How does a small protein hold a surface that mixes exposed hydrocarbon, a strand with backbone groups free to pair, and scattered positive charges? Each calls for different chemistry from the same compact fold. Here that surface belongs to a BglII/BstYI family type II restriction endonuclease from Pseudomonadota, and the partner is a 63-residue minibinder. All structures are computed, and every change in binding is a model's prediction for that variant, not a measurement.

Target sequence: MAQGWRQQGRHAEQIDNAFHEKGWRETRLDLSTKGLLFSKDGEKIGELPEVYQEGYLVDNFKNRVVLDVEWNAKDGNLDRDLASYRSWYEAGVISAGVIITKDRRPLLELARKLWGDYQDTIPEGERVKKLPIDLTTSTVTAFDKAQMRVRRGIMGPCPVLIVAANQSTWDGTPYTSS

Starting binder: MSALSATLEKVADALDADDEALREFMDALDDDSDDAVEYTDPDSGLTVRELDAGGVTFVLYEP

Modelled complex:
């Protein structure tokens, strides 16, 4: 069993425990929607059948805020999270979504700095300001995946906070036991 | 993890409310950070607030 895998699992558990100690709870949010029919005079004349939408078990829920830990985010999980946040927000049952993940952004920023520094050493007419695609794709992280999806607007009008721990924060103690 | 745990505890305390609580939380962190950035994302039109604190990056997206 790779220690890196168990270390990441412990980080997610520590995150959940910190929130659970503050009264956040693992919760499934289901929606039940019923159309009510009124006449032109404002009298209720009927109801449409209930439409029931089963949700998923979010990691942490409190006071209209959903918080999911997506440490090793799968594309399907991020899509599910954000689409659900949209539905719940539009239904008025949540006010915001939070995604906690890990970030390797310092590595990407270093790559951008090195690329820019190199571009400054060549004639202005030969410069390419955009970072080469193979540098950007080799550093895609759960944080990058979450940001790309939020920028596509999957969560609609729902405010979303992304909380990304950089590598030094979650891997700040060297692997050595001393 | 001690720094991360302390930061997450602050997040948990702040998020005991609505979307106004998110903005108030970000404002409190902004007072402690020199790196706070706010802009409109040109592709999505979202308002973006970004800051770093304690080895953690916070990015708030609002329509």
């Amino acid at each position: 069993m790779a220690q890196g895998w168990r270390q990441q699992g412990r980080h997610a558990e520590q995150i959940d425990n910190a929130f659970h100690e503050k009264g956040w709870r693992e919760t499934r949010l289901d929606l039940s929607t019923k159309g009510l029919l009124f006449s032109k005079d404002g009298e209720k004349i009927g109801e449409l059948p209930e439409v029931y939408q089963e949700g998923y078990l979010v990691d942490n829920f409190k006071n209209r805020v959903v918080l999911d830990v997506e440490w090793n985010a799968k594309d399907g999980n991020l899509d599910r999270d954000l689409a659900s946040y949209r539905s719940w927000y539009e239904a008025g049952v949540i006010s915001a979504g939070v995604i906690i993940t890990k970030d390797r952004r310092p590595l990407l920023e270093l790559a951008r700095k090195l690329w820019g520094d190199y571009q400054d050493t060549i004639p202005e007419g030969e410069r390419v300001k955009k970072l080469p695609i193979d540098l950007t794709t080799s550093t895609v992280t759960a944080f990058d995946k979450a940001q790309m999806r939020v920028r596509r607007g999957i969560m609609g009008p729902c405010p979303v906070l992304i909380v990304a721990a950089n590598q030094s924060t979650w891997d700040g103690t060297p692997y050595t036991s001393s | 993890m001690s720094a991360l745990s302390a930061t997450l505890e602050k997040v948990a305390d702040a998020l005991d409310a609505d979307d106004e609580a998110l903005r108030e939380f970000m404002d409190a962190l902004d007072d402690d950070s020199d790196d706070a950035v706010e802009y409109t994302d040109p592709d999505s039109g979202l308002t973006v607030r970004e800051l770093d604190a304690g080895g953690v990056t916070f990015v708030l997206y609002e329509p």

At the outset, the binder's third strand pairs with the target's backbone at Val160, Ile162 and Ala164. Its first helix rests against the target's Ile15, Phe19 and Trp24, and its Asp41 forms a salt bridge with the target's Arg151. This design is the current lead, against which replacements are compared.

The first step, D18L/G55T/Y61K, is strongly disfavored by the calculation. No reliable pose emerges, so only the old contacts offer clues. Binder Tyr61 hydrogen-bonds to target Gln147 and covers Val150 and Ile162, a role that a flexible, charged lysine probably fills poorly. However, binder Gly55, which hydrogen-bonds to target Asn166 and Thr169, changes too, as does the noncontacting Asp18.

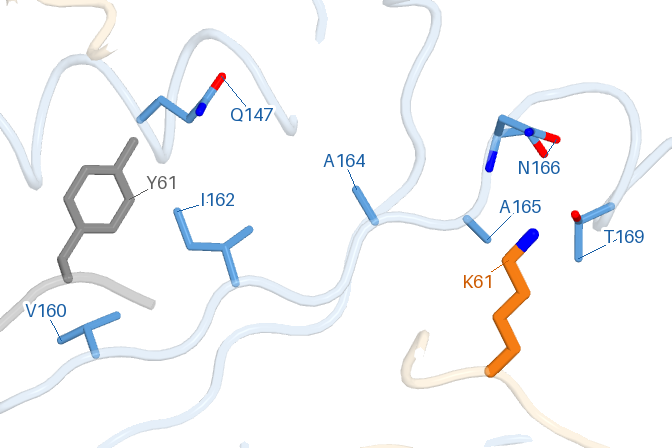
Y61K on the earlier pose near target Gln147, Val160 and Ile162, with the old side chain gray, the new one orange and target residues blue. Each close-up shows one of several predicted models, with close polar atoms joined by dashes; only those that persist from model to model count as bonds in the text.

The calculation favors the next step, A17S/D19P/F58Y. Binder Tyr58 lies against target Val163 just as phenylalanine did, while Ser17 and Pro19 make no lasting contact, so local contacts do not explain the gain. Proline may stiffen the loop after the first helix. The binder resettles, bringing its Ser5 onto target Phe19 and its Glu9 into a salt bridge with target Lys62. This variant becomes the current lead.

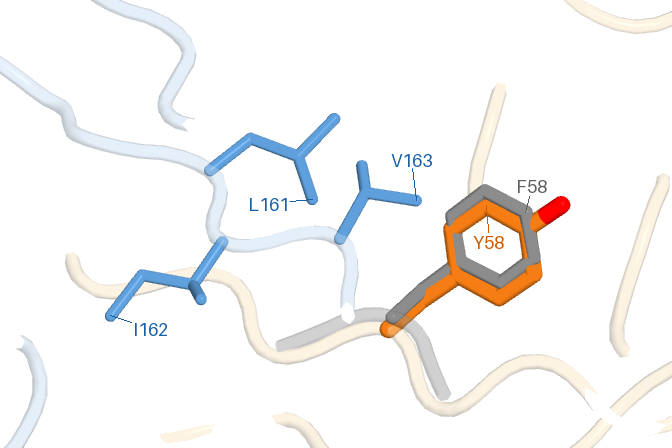
F58Y beside target Leu161, Ile162 and Val163.

S5E/A12M/D32E is disfavored. In the lead, binder Ala12 nestles against target Trp24, Lys62 and Val65, whereas methionine lies against Phe19 and Lys22 in a shifted pose. Binder Glu5 gives up serine's contacts with target Ala18 and Phe19, and position 32 stays out of contact. Either change near the N-terminus could unsettle the first helix.

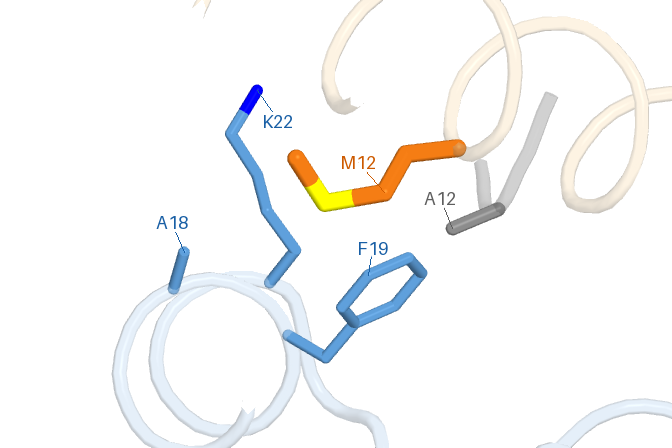
A12M with target Ala18, Phe19 and Lys22, the old binder overlaid on the new pose.

With L8W/F25Y/L46K, predicted binding falls sharply. Binder Trp8 leaves target Phe19 for Ile15, Ile100, Val163 and Ala165, but Tyr25 loses phenylalanine's contact with target Leu161. Binder Lys46 keeps target Met155 and hydrogen-bonds to the Gly156 backbone, yet lets go of Val150. Adding polar groups at two hydrophobic contacts may cost more than the tryptophan supplies.

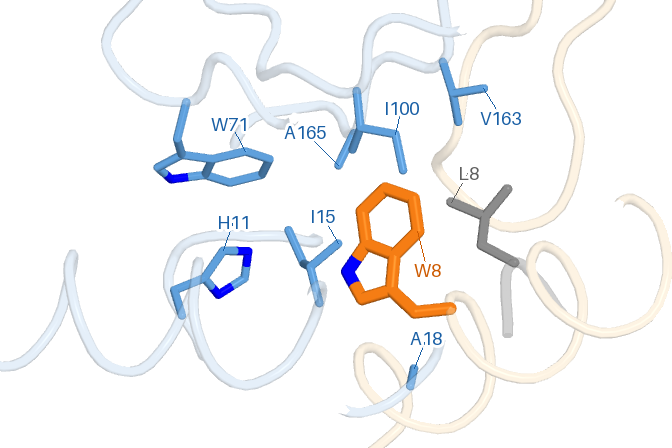
L8W among target Ile15, Ile100, Val163 and Ala165, the old binder overlaid on the new pose.

D16F/G55Y/Y61S is heavily disfavored, and the model cannot place the binder with confidence. Phenylalanine removes the charge that paired binder Asp16 with target Arg64, tyrosine adds bulk beside target Asn166, and serine strips the ring from binder position 61. As in the first step, positions 55 and 61 change together, so their effects cannot be separated.

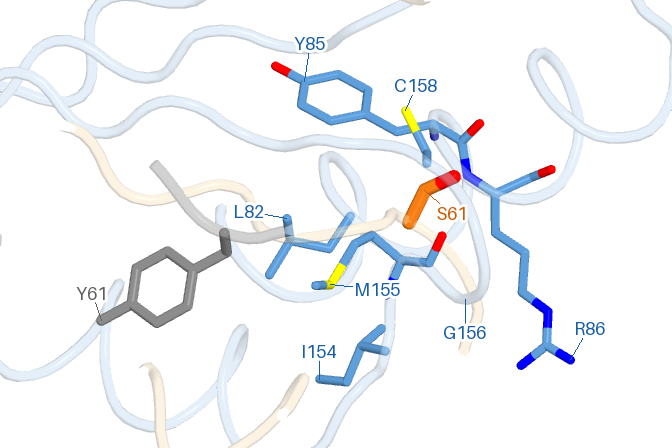
Y61S on the earlier pose, drawn with target residues including Ile154, Met155 and Gly156.

The calculation also disfavors D16H/F25W/V56F. Binder Phe56 packs against target Val163, Ala165 and Thr169, which valine only grazed, and Trp25 keeps the contact with target Leu161. Binder His16, however, rests on target Lys62 and no longer bridges to Arg64. Fuller packing in one place evidently need not improve the whole interface.

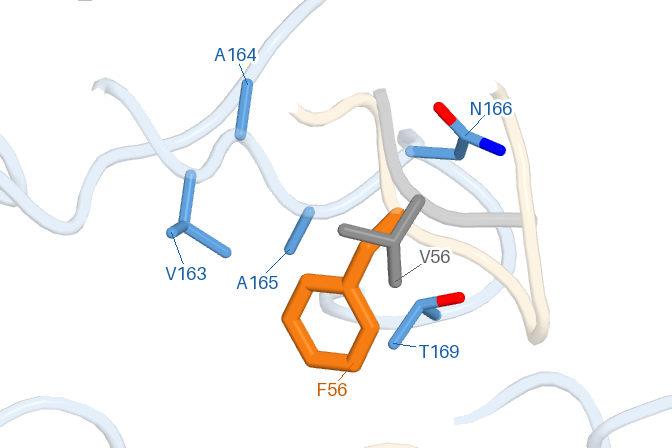
V56F beside target Val163, Ala165 and Thr169.

E9W/L15T/G55S comes out disfavored. Binder Ser55 makes a backbone hydrogen bond with target Asn166, but the first helix loses contacts. Its Trp9 merely brushes target Ala18 and Lys22, without glutamate's salt bridge to Lys62, and the shorter Thr15 no longer reaches target Ser95. These losses plausibly outweigh the added bond.

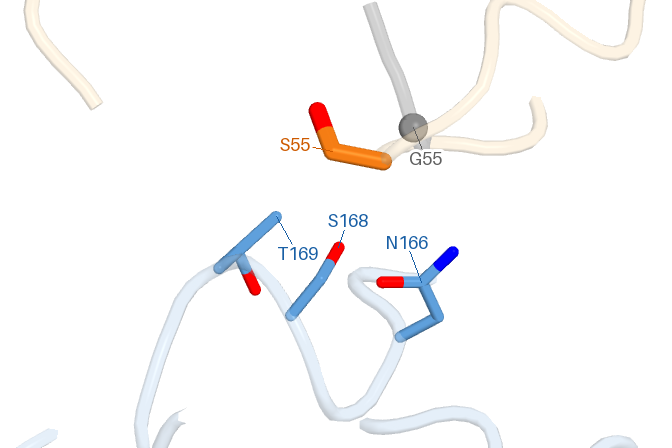
G55S near target Asn166, Ser168 and Thr169.

A12Q/D41E/T57M is disfavored by a wide margin. Binder Gln12 hydrogen-bonds to target Lys22 and the Ala18 backbone, away from alanine's niche. Binder Met57 preserves both the contact with target Phe143 and the strand pairing. Binder Glu41 touches target Arg151 without forming a salt bridge, a reminder that keeping a charge does not guarantee its geometry.

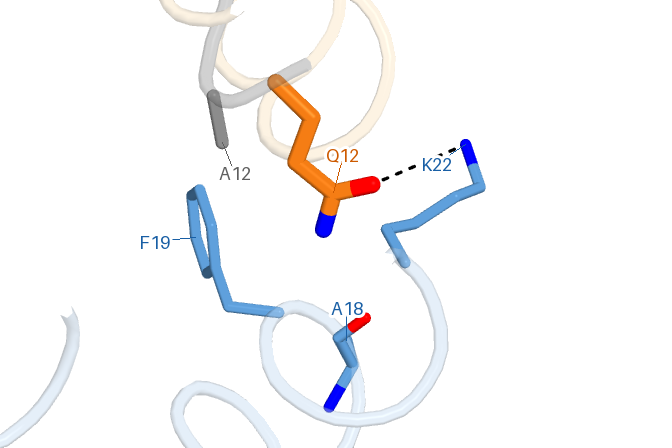
A12Q with target Ala18, Phe19 and Lys22, the old binder overlaid on the new pose.

The calculation strongly disfavors S44G/G54I/V59T. Binder Thr59 still pairs with the backbone of target Ile162 but loses valine's packing against Phe143. The two side chains are similar in shape, so the hydroxyl probably suits this aromatic neighbor less well than a methyl. Binder Gly44 also loses touch with target Arg151, while Ile54 only skims target Thr169.

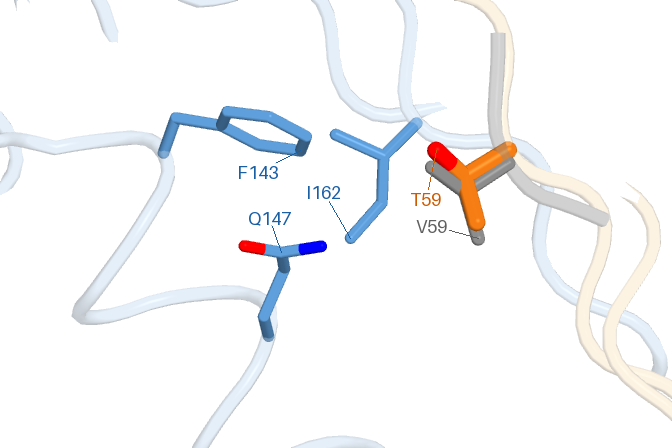
V59T beside target Phe143, Gln147 and Ile162.

Next comes L4F/S5D/A12M, which is disfavored. Binder Phe4 leaves target Phe19 for Ile15, Trp71, Ala165 and Thr169, and Met12 lies against target Ala18, Phe19 and Lys22. Binder Asp5, like Glu5 earlier, finds no steady partner. An acid there may be unhelpful, although both variants also carry Met12.

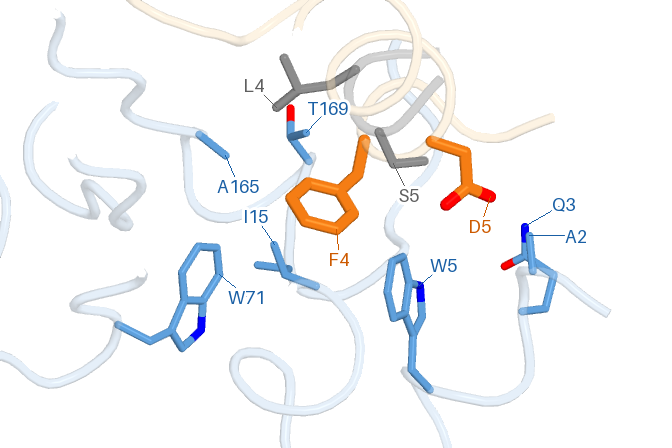
L4F/S5D near target Ile15, Trp71, Ala165 and Thr169, the old binder overlaid on the new pose.

For D16W/S44L/Y61F, the result is strongly unfavorable in the calculation. Binder Phe61 retains tyrosine's packing and backbone pairing but cannot hydrogen-bond to the target's Gln147 side chain. Binder Trp16 trades the salt bridge with target Arg64 for packing on Lys22 and Lys62, while Leu44 stays against target Arg151. With the pose largely intact, the two lost polar interactions are the likeliest cause.

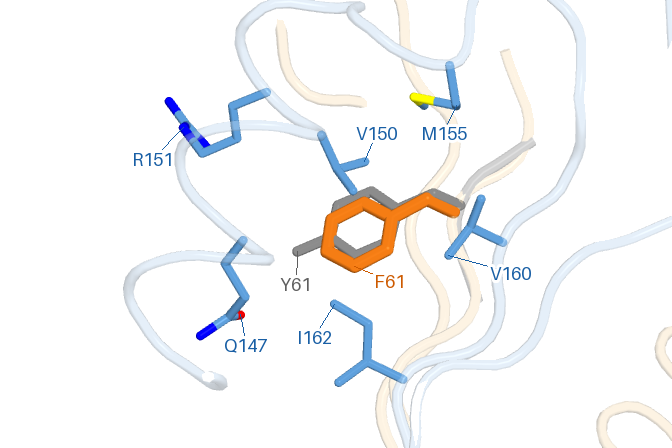
Y61F among target Gln147, Val150 and Ile162.

L22V/D41Y/G54A is disfavored relative to the lead. Binder Val22 sits more firmly against target Ala96 and Leu161, and Ala54 stays marginal beside target Thr169. Binder Tyr41 hydrogen-bonds to target Arg151, but a neutral ring may be a poor substitute for aspartate's charge.

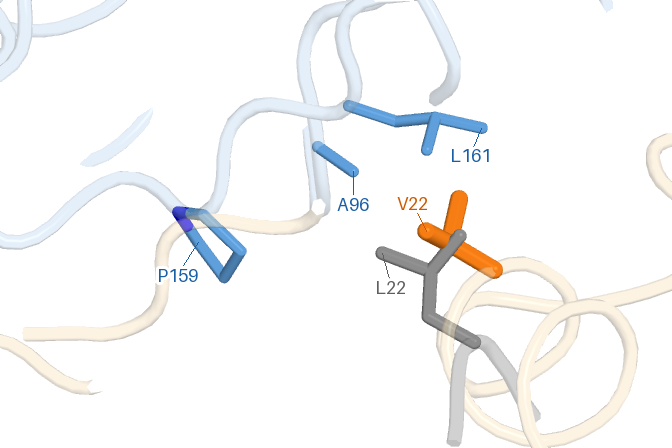
L22V beside target Ala96, Pro159 and Leu161.

The calculation likewise disfavors L4V/E9F/D41Q. Binder Phe9 and Gln41 still touch target Lys22 and Arg151, respectively, but the salt bridges to Lys62 and Arg151 are gone. Binder Val4 moves from target Phe19 to Thr169 and Trp170. Removing two acids from a basic surface is a reasonable explanation.

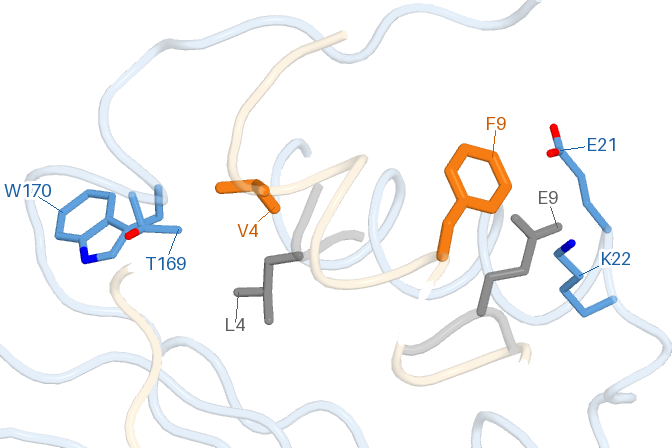
L4V/E9F with target Lys22, Thr169 and Trp170, the old binder overlaid on the new pose.

A12E/D13A/G55V is disfavored as well. Binder Glu12 lies against target Phe19 and Lys22 without gaining a salt bridge, and Ala13 loses aspartate's hydrogen bond to target Asn63. Binder Val55 pairs with the backbone of target Asn166, so a side chain can fit here, and the cost may lie in the helix.

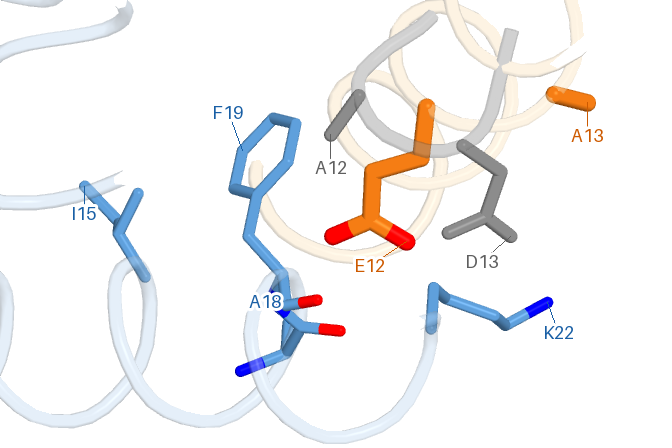
A12E/D13A near target Ala18, Phe19 and Lys22, the old binder overlaid on the new pose.

In the following step, A12H/D41W/G55N, the calculation again favors the lead over the variant. Binder His12 hydrogen-bonds to target Trp24, and Asn55 bonds to target Asn166, Ser168 and Thr169. Binder Trp41 only packs against target Arg151. The new hydrogen bonds may not repay the lost salt bridges, both here and between binder Glu9 and target Lys62.

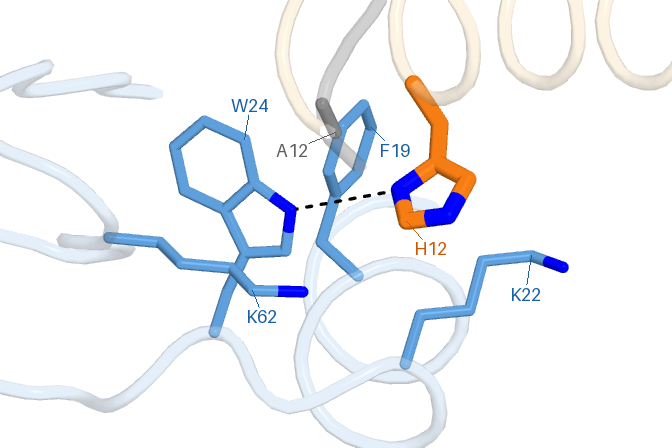
A12H with target Phe19, Lys22 and Trp24, the old binder overlaid on the new pose.

A12M/D52E/Y58V is favored by the calculation. Binder Met12 now spans target Ile15, Ala18 and Phe19, a hydrophobic patch suited to its flexible chain. Binder Glu52 reaches target Arg105 for a salt bridge that the shorter aspartate did not make, and Val58 touches target Leu161 as well as Val163. Since Met12 also appeared in two disfavored variants, its value may depend on its companions, perhaps because the smaller Val58 lets the helix settle differently. This variant becomes the current lead.

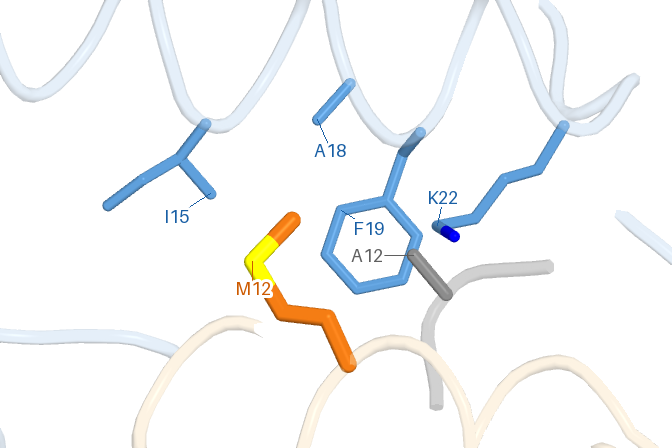
A12M against target Ile15, Ala18 and Phe19, the old binder overlaid on the new pose.

L8R/Y39Q/L46I is sharply disfavored. Binder Arg8 contacts target Trp170 instead of the hydrophobic patch that leucine brushed, and Gln39 loses tyrosine's hydrogen bond to target Arg151. Binder Ile46 only grazes target Val150 and Met155, where leucine packed well, suggesting that side-chain shape matters here.

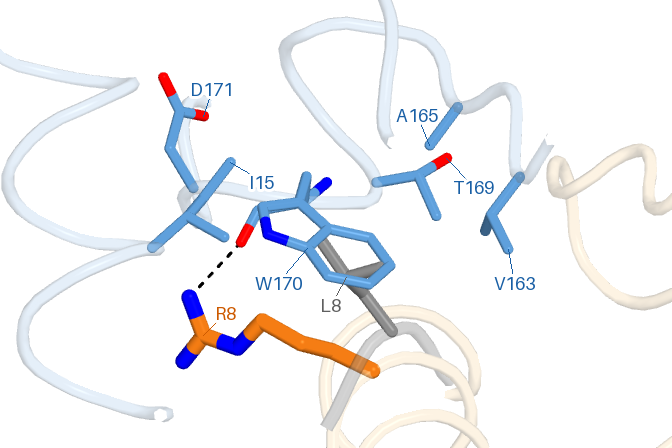
L8R with target Ile15, Val163, Ala165 and Trp170.

The best design is therefore the lead produced by A12M/D52E/Y58V. Relative to the start it carries A12M/A17S/D19P/D52E/F58V, and it is strongly favored by the calculation, with a confidently predicted interface.

Final binder: MSALSATLEKVMDALDSDPEALREFMDALDDDSDDAVEYTDPDSGLTVRELEAGGVTVVLYEP

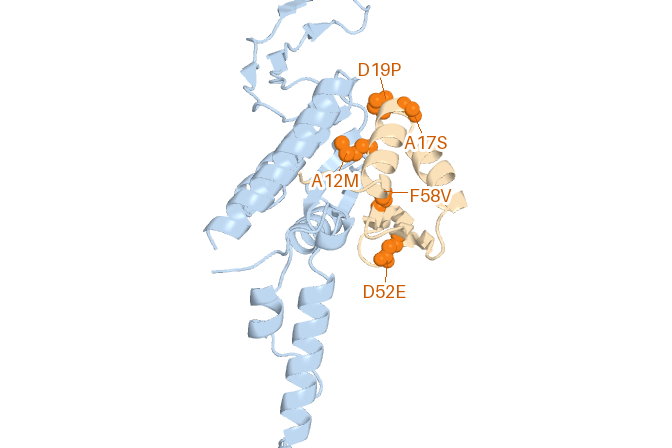
The final complex, with the target pale blue, the binder pale orange and side chains that differ from the start as orange spheres.

The predictions favor a binder that pairs its third strand with the target's backbone through positions 57, 59 and 61. Along that strand they favor valine at 59 against target Phe143, a compact hydrophobic residue at 58 over Leu161 and Val163, and tyrosine at 61 to cover Val150 and Ile162 while bonding to Gln147. Nonpolar side chains carry the surrounding interface: binder Met12 and Leu15 on target Phe19, Pro19 on Trp24 and Val65, Leu22 and Phe25 on Leu161, and Leu46 on Val150 and Met155.

Around this core, the predictions favor acids facing the target's bases, with binder Asp13 at Lys22, Asp16 at Lys62, and Glu50 and Glu52 at Arg105. Target Arg151 takes a hydrogen bond from binder Tyr39 in the final pose, though every variant replacing its earlier partner, Asp41, was disfavored. They argue against polar groups at hydrophobic contacts, aromatic rings in place of paired acids, and replacing Gly55 or Tyr61. Because every step changed several residues, these preferences are inferences from combinations.